User: The target is a lysozyme inhibitor LprI N-terminal domain-containing protein from Nitrospirales.

Target sequence: MMVKSLYGIGLPLLLFLAWTCPAGSEPYSPSCGLAMEKVIKARKNFSAYQRTLQSARSRERVAYADLAVCARGGIFSVGRAVACNQASWKAPARTKELIEAEEDYRQARNEFEKSFEYAENSCLLSP

Starting minibinder: MTLEEALEAASKQLSPAAFKFFRRLMKKVAKEVEKIRADDDLDKDEKLEKYADLIESALAEIGKEADKQEFSTSDLLAMFGLTLAYIDDQLAND

This is the structural model for those sequences.
């Protein structure tokens, strides 16, 4: 499901935490602290791309709704003819923007997930 | 994931001091989540912004308290992961 896909980053993170919980009782180190700051920054960046993706989806939906109105209605004025011509090339442009936003979202999600793997290496597995 | 499920997982993973702090934090986080859910004036993009701000605030508070109480790195990592899992699940179900 597309909505689950957009918000479903928790499973790898939960498995990571469940697997790595034991034993490390050492005090908070500077290198672990730096890794955790990177997690926060990567999550913030991922959230920005989530918002951009939702905006791109909305704009594509609106553009194709406008085009569908033109397809069903007659053209009775120069102003309407101009608006419908604009709708016919705006909709594909919004699809291109959406594809680019989806690619950026996937890259940002992957970088966020990798930031948590880096944190494990910096905090628990790597001295 | 519900608040109670997150707290049960936390009780199995965290030291007693870290769990006491985490329980207080997550009760506050849950109240903020309900405020976001209940706000009829927010559209989806505005809610996403509010959830993102909540995540950042909660993670920063964990880091500050970990410094103050000298929580273990295991406690810090567990609290980060559980907070993210909880808020991301709440966002997905909004």
């Amino acid at each position: 499901m597309m909505v689950k896909s957009l918000y479903g980053i928790g499973l790898p993170l939960l498995l990571f935490l469940a697997w790595t919980c034991p034993a490390g009782s050492e005090p908070y180190s500077p290198s672990c602290g730096l890794a955790m700051e990177k997690v926060i920054k990567a999550r913030k960046n991922f959230s920005a791309y989530q918002r951009t993706l939702q905006s791109a989806r909305s704009r594509e939906r609106v553009a194709y709704a406008d085009l569908a109105v033109c397809a069903r209605g007659g053209i009775f004025s120069v102003g309407r003819a101009v608006a419908c011509n604009q709708a016919s090339w705006k909709a594909p442009a919004r699809t291109k923007e959406l594809i680019e936003a989806e690619e950026d979202y996937r890259q940002a999600r992957n970088e966020f997930e990798k930031s948590f793997e880096y944190a494990e290496n910096s905090c628990l597995l790597s001295p | 994931m519900t608040l109670e499920e997150a707290l049960e997982a936390a009780s199995k993973q965290l030291s007693p001091a870290a769990f006491k702090f985490f329980r207080r934090l997550m009760k506050k986080v849950a109240k903020e989540v309900e405020k976001i859910r209940a706000d009829d004036d927010l559209d989806k993009d505005e809610k996403l912004e509010k959830y993102a701000d909540l995540i950042e605030s909660a993670l920063a508070e964990i880091g500050k308290e970990a410094d103050k109480q000298e929580f273990s790195t295991s406690d810090l990592l567990a609290m980060f992961g559980l907070t993210l899992a909880y808020i991301d699940d709440q966002l997905a179900n909004d």

All structures and binding effects here are computed rather than measured. What does the binder edit T73→N do?

Model: T73, on helix 4, touches target C32 and hydrogen-bonds to the backbone of target C123. With asparagine, predicted binding is far stronger, making this candidate the current lead. The pose shifts, and N73 keeps those contacts while reaching target Y28 and bonding to the backbone and side chain of target S29. Binder F71 gains a backbone bond with target Y28. An amide both donates and accepts hydrogen bonds, which probably suits this loop.

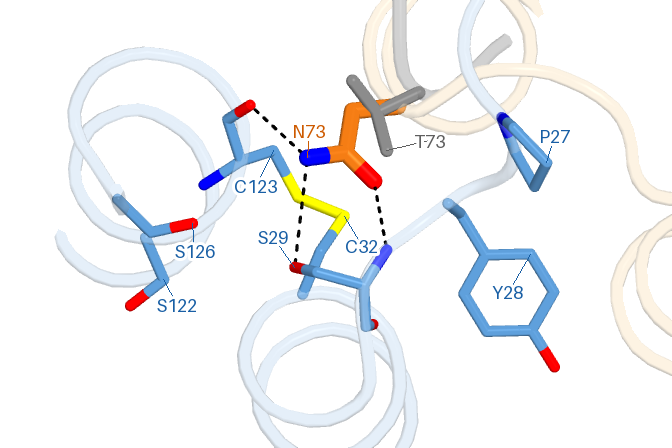
T73→N near target Y28, S29, C32 and C123, with the old side chain gray, the new one orange and target residues blue. These views use one predicted model apiece and draw its polar contacts as dashes; a bond that most other predictions lack is treated as absent in the text.

User: What about L48→E with E56→K?

Model: On helix 3, L48 rests against target R51 and Q54, and E56 forms a salt bridge with target K44. The pair underperforms severely in silico, leaving no reliable pose. Placing lysine opposite lysine may cause repulsion, though the edits cannot be separated.

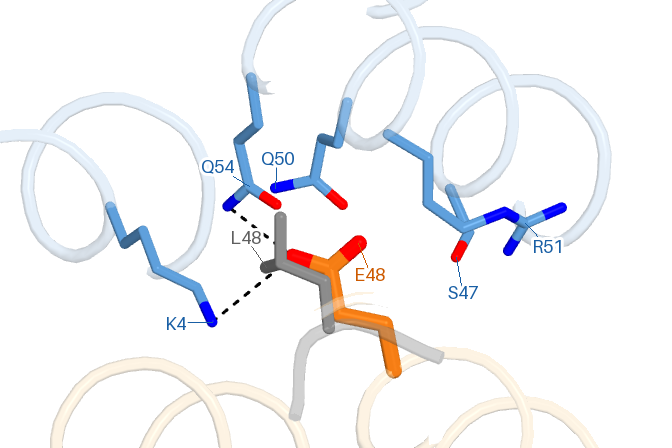
L48→E beside target R51 and Q54.

User: And L59→K with L77→I?

Model: L59 on helix 3 touches target I40, while L77 on helix 4 meets a patch including target M36, F116 and L124. Predicted binding is much weaker, and the binder's placement is uncertain. Either the added charge or isoleucine's different branching could disturb hydrophobic packing.

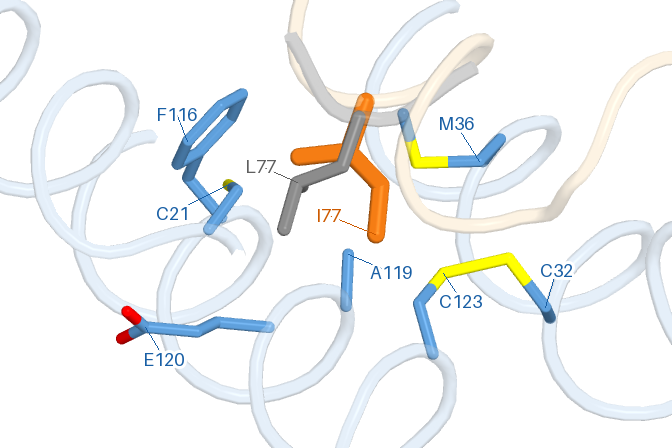
L77→I, overlaid on the earlier pose, near target M36, F116 and E120.

User: How does D88→I fare?

Model: D88, on helix 4, touches target L11 and forms a salt bridge with target R43. The edit is predicted to weaken binding greatly. No dependable pose emerges, plausibly because isoleucine cannot replace the charge pairing.

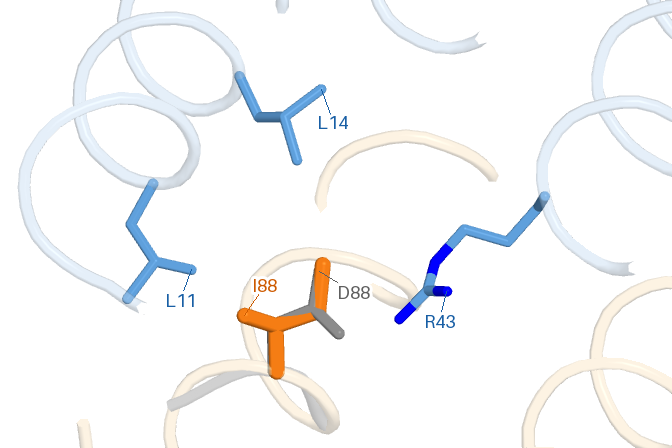
D88→I, overlaid on the earlier pose, near target L11 and R43.

User: What happens with G81→N and L84→G?

Model: On helix 4, G81 grazes target F116, and L84 lies against target R43, F112 and F116. This candidate heavily underperforms in silico, with no trustworthy pose. Removing leucine may leave a cavity, but the asparagine could also contribute.

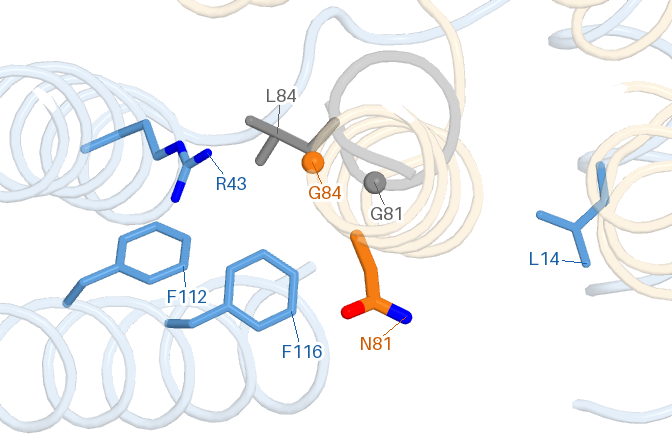
L84→G and G81→N near target R43, F112 and F116.

User: How about L48→S with F80→W?

Model: L48 contacts target R51 and Q54, and F80, on helix 4, covers target M36 and I40. Predicted binding is far weaker. In a shifted pose, S48 has no lasting partner, W80 reaches target R43, F112 and F116, and binder K44, I55 and E56 lose contacts. The larger ring may displace helix 3, or serine may fail to anchor it.

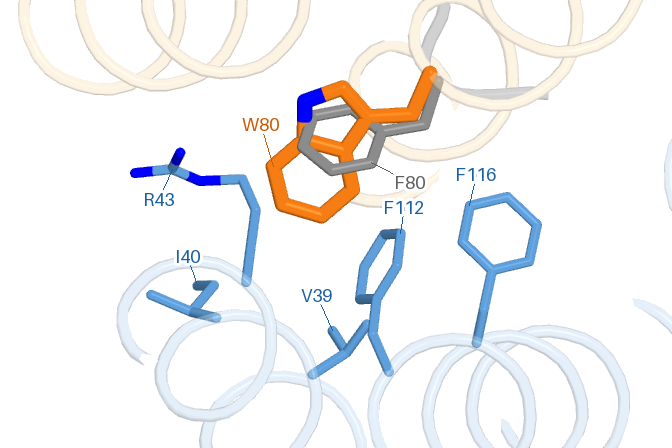
F80→W near target I40, R43 and F116, with the old binder overlaid on the new pose.

User: What do D45→E and L91→M do?

Model: D45 on helix 3 skims target R51, Q54 and S55, and L91 on helix 4 skims target L6. The pair outperforms in silico and joins the current lead. E45 settles against target S55, while M91 only brushes target R43 and Q50. Binder N73 gains a backbone bond to target E26 as binder F71 loses its own. Glutamate's reach may help, though neither edit is tested alone.

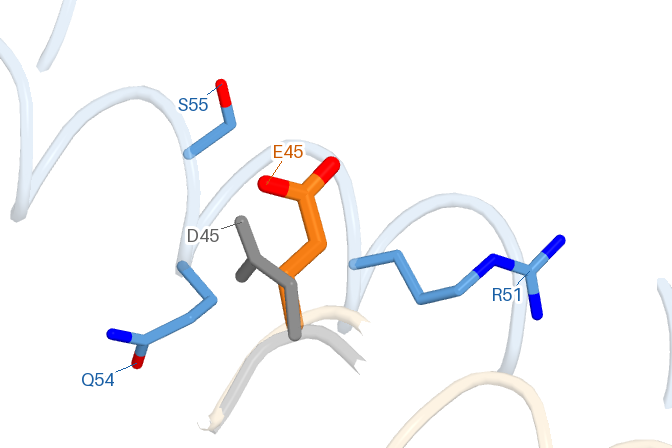
D45→E beside target R51, Q54 and S55.

User: And A85→S?

Model: A85, on helix 4, touches target L14. Predicted binding is about the same, so alanine stays. The hydroxyl bonds to the backbone of target L13, perhaps offset by binder N73 losing its bond to target E26.

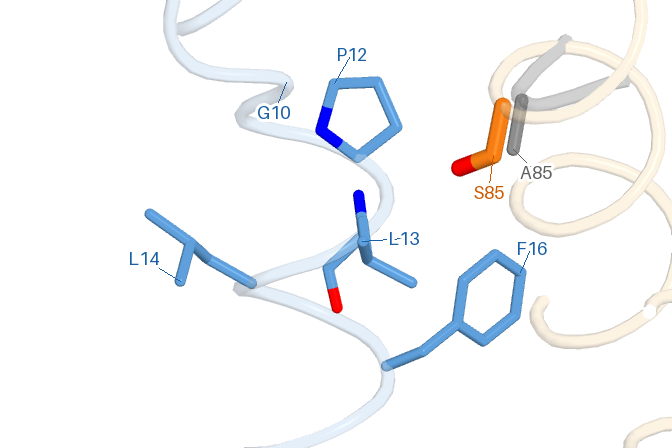
A85→S near target L13 and L14.

User: What about Q13→A?

Model: Q13, on helix 1, contacts target A18. The candidate roughly ties in silico and is not kept. A13 hardly reaches target C21, and the tie suggests that glutamine contributes little here.

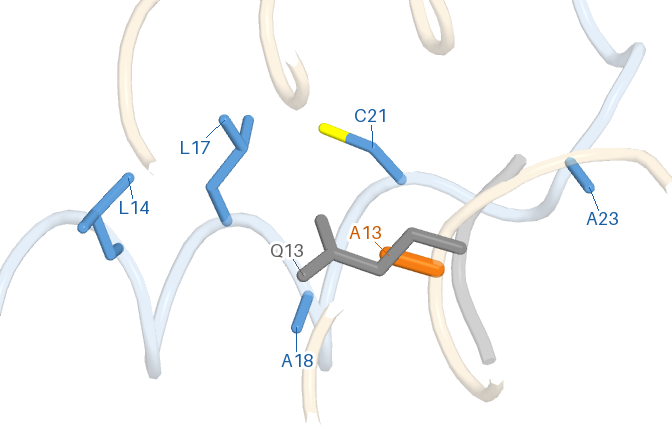
Q13→A near target A18 and C21.

User: How do N73→D and G81→E fare?

Model: N73 hydrogen-bonds with target E26, P27, S29 and C123, while G81 grazes target L17 and F116. Predicted binding changes little, and the current lead stands. Of those bonds, D73 keeps only the ones to S29. E81 meets target F116 but nears the like charge of target E120. The shifted pose adds contacts with target P27 and Y28, which may compensate.

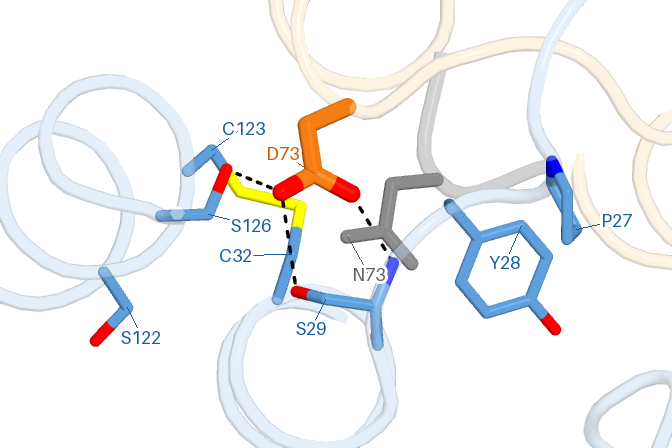
N73→D among target Y28, S29, C32 and C123.

User: What does D88→Y do?

Model: D88 now touches target Y7 and still pairs with target R43. Tyrosine is predicted to weaken binding sharply, and no reliable pose results. As with isoleucine, losing the negative charge is the likely cause.

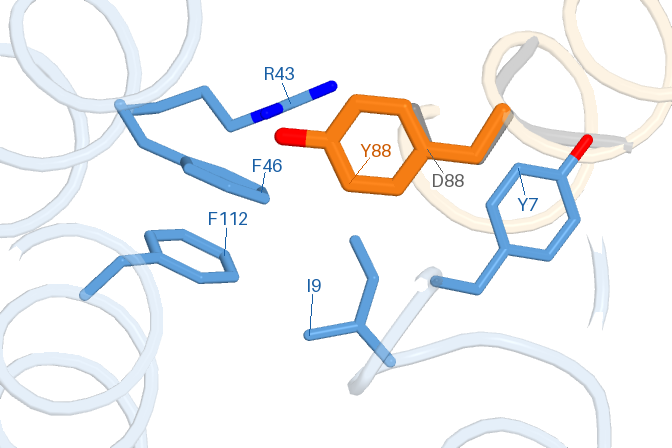
D88→Y, overlaid on the earlier pose, near target Y7 and R43.

User: And A60→K?

Model: A60, on helix 3, scarcely reaches target I40. Predicted binding is stronger, so the edit carries forward. K60 lies against I40, probably using the hydrocarbon part of its long side chain. Binder D67 and S72 also gain contacts with target Y28 and G24, respectively.

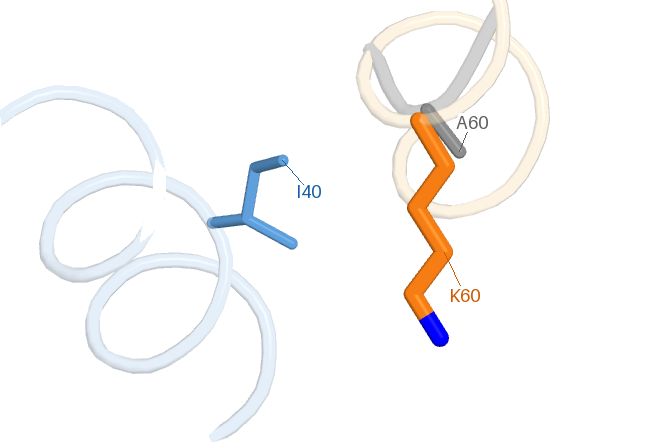
A60→K beside target I40.

User: How about A52→M?

Model: A52, on helix 3, lightly touches target S47. Methionine underperforms by a wide margin in silico. It contacts S47, but binder K44 and L48 lose target Q54, and binder D67 loses its hydrogen bond to target Y28. The extra bulk may wedge the helix away.

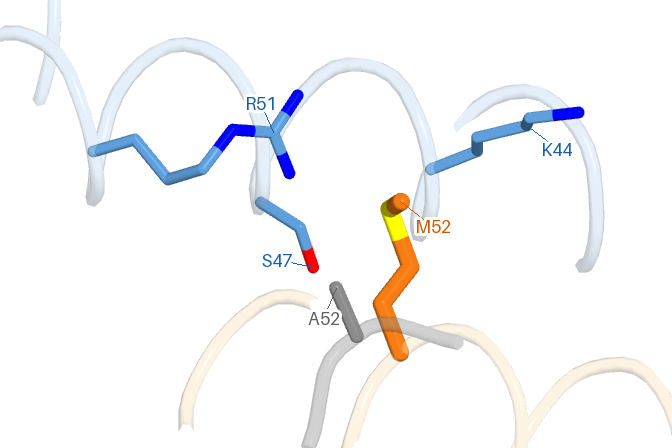
A52→M near target K44, S47 and R51.

User: What happens with L82→M?

Model: L82, on helix 4, brushes target L14 and L17. Predicted binding is essentially unchanged, and leucine stays. M82 only skims target L17, suggesting a peripheral position.

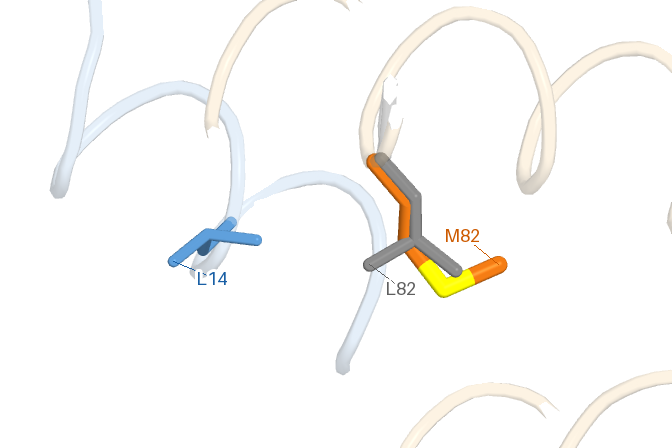
L82→M near target L14.

User: What about E49→D with G63→M?

Model: On helix 3, E49 rests on target R51, and G63 grazes target Y28. Together the edits are predicted to strengthen binding, and both enter the current lead. D49 forms a salt bridge with R51, and M63 lies across target Y28 and M36, although binder D67 loses Y28. Charge pairing, filled hydrophobic space or both may explain the gain.

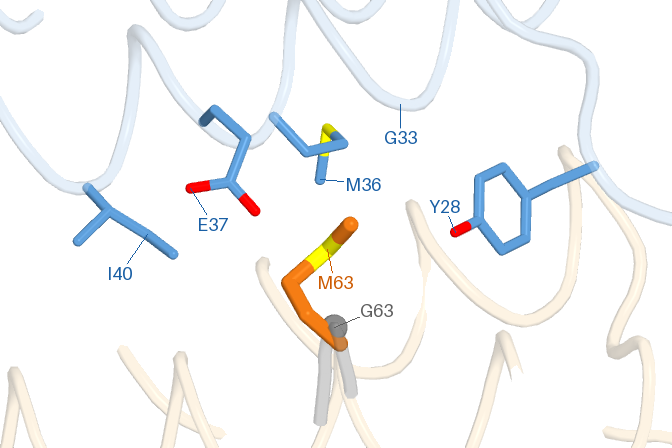
G63→M near target Y28 and M36.

User: And D49→W with F71→I?

Model: D49 pairs with target R51, and F71, in the loop before helix 4, shares a backbone hydrogen bond with target Y28. The result is about level in silico, so neither edit is kept. W49 touches R51 without a salt bridge, hinting that the bridge is dispensable. I71 retains the backbone bond, which needs no aromatic ring.

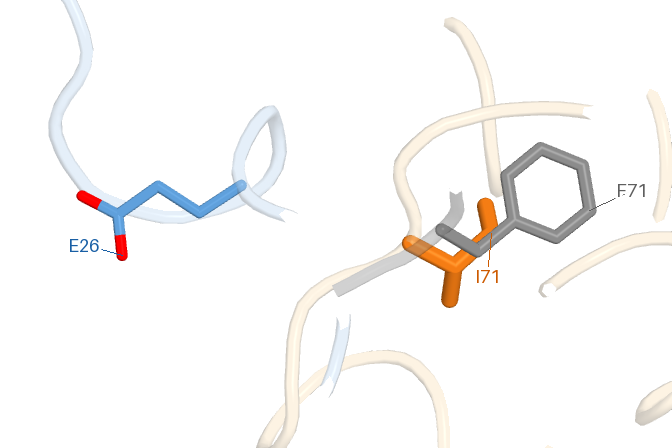
F71→I near target E26.

User: What do A66→I and S72→H do?

Model: A66 on helix 3 contacts target Y28, and S72 in the loop skims target E26, P27 and Y28. Predicted binding holds about steady, leaving the current lead in place. I66 still meets Y28 and H72 rests on E26, while contacts gained and lost elsewhere may cancel out.

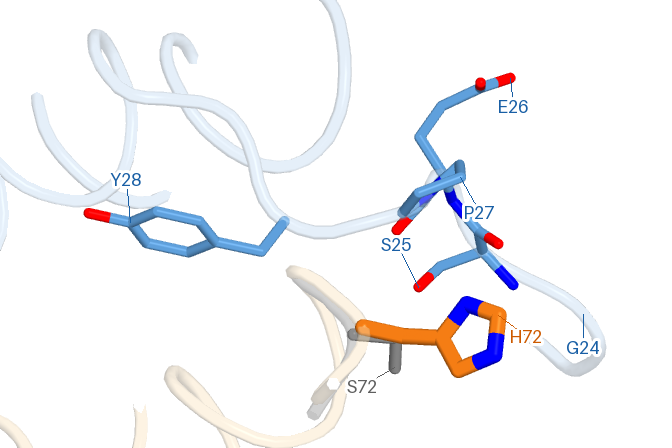
S72→H beside target E26, P27 and Y28.

User: How do E45→N and N73→M fare?

Model: E45 touches target R51, Q54 and S55 and hydrogen-bonds to target S58, while N73 bonds to target S29 and C123. Predicted binding is weaker. N45 bonds to S55 instead. M73 keeps the packing but no hydrogen bonds, and binder F71 loses its backbone bond. Losing that polar network is a plausible cause, though N45 may share responsibility.

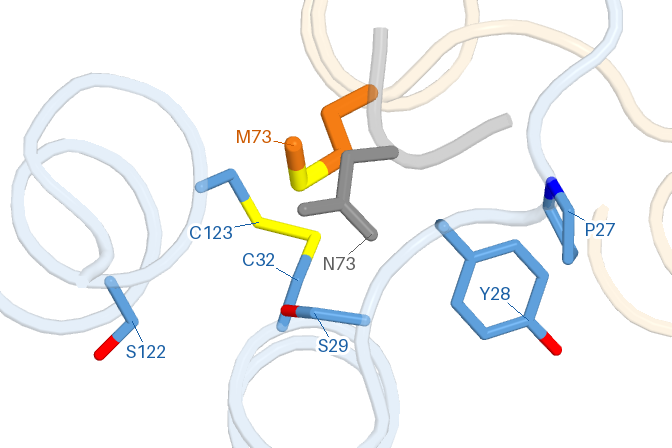
N73→M among target Y28, S29, C32 and C123.

User: Which design is best overall?

Model: The candidate carrying T73→N, D45→E, L91→M, A60→K, E49→D and G63→M. Its interface is modelled with confidence, and its predicted binding is far stronger than the starting design's.

Its sequence: MTLEEALEAASKQLSPAAFKFFRRLMKKVAKEVEKIRADDDLDKEEKLDKYADLIESALKEIMKEADKQEFSNSDLLAMFGLTLAYIDDQMAND

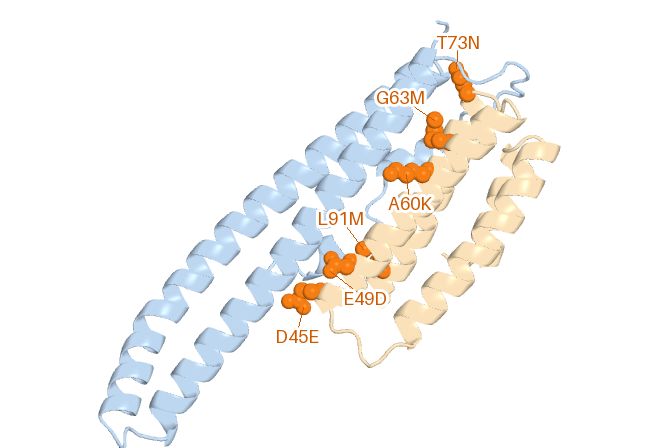
The final complex, with the target pale blue, the binder pale orange and side chains that differ from the start as orange spheres.

User: What does this target want from a binder?

Model: The predictions favor an interface built on binder helices 3 and 4. At one end, position 73 suits a compact hydrogen-bonding side chain facing target S29 and C123: asparagine, or possibly aspartate. In the middle, hydrophobic binder residues L59, M63, L76, L77, F80 and L84 cover target M36, I40, F112 and F116, with the long K60 alongside. Acidic binder residues D88 and E56 pair with target R43 and K44, while E45, L48 and the more replaceable D49 meet the stretch around target R51 and Q54.

The predictions argue most directly against swapping binder D88 for a large uncharged residue or adding bulk at A52. Paired edits also suggest avoiding positive charge at binder positions 56 and 59, reshaping L77 or F80, removing L48 or L84, and placing a nonpolar side chain at 73.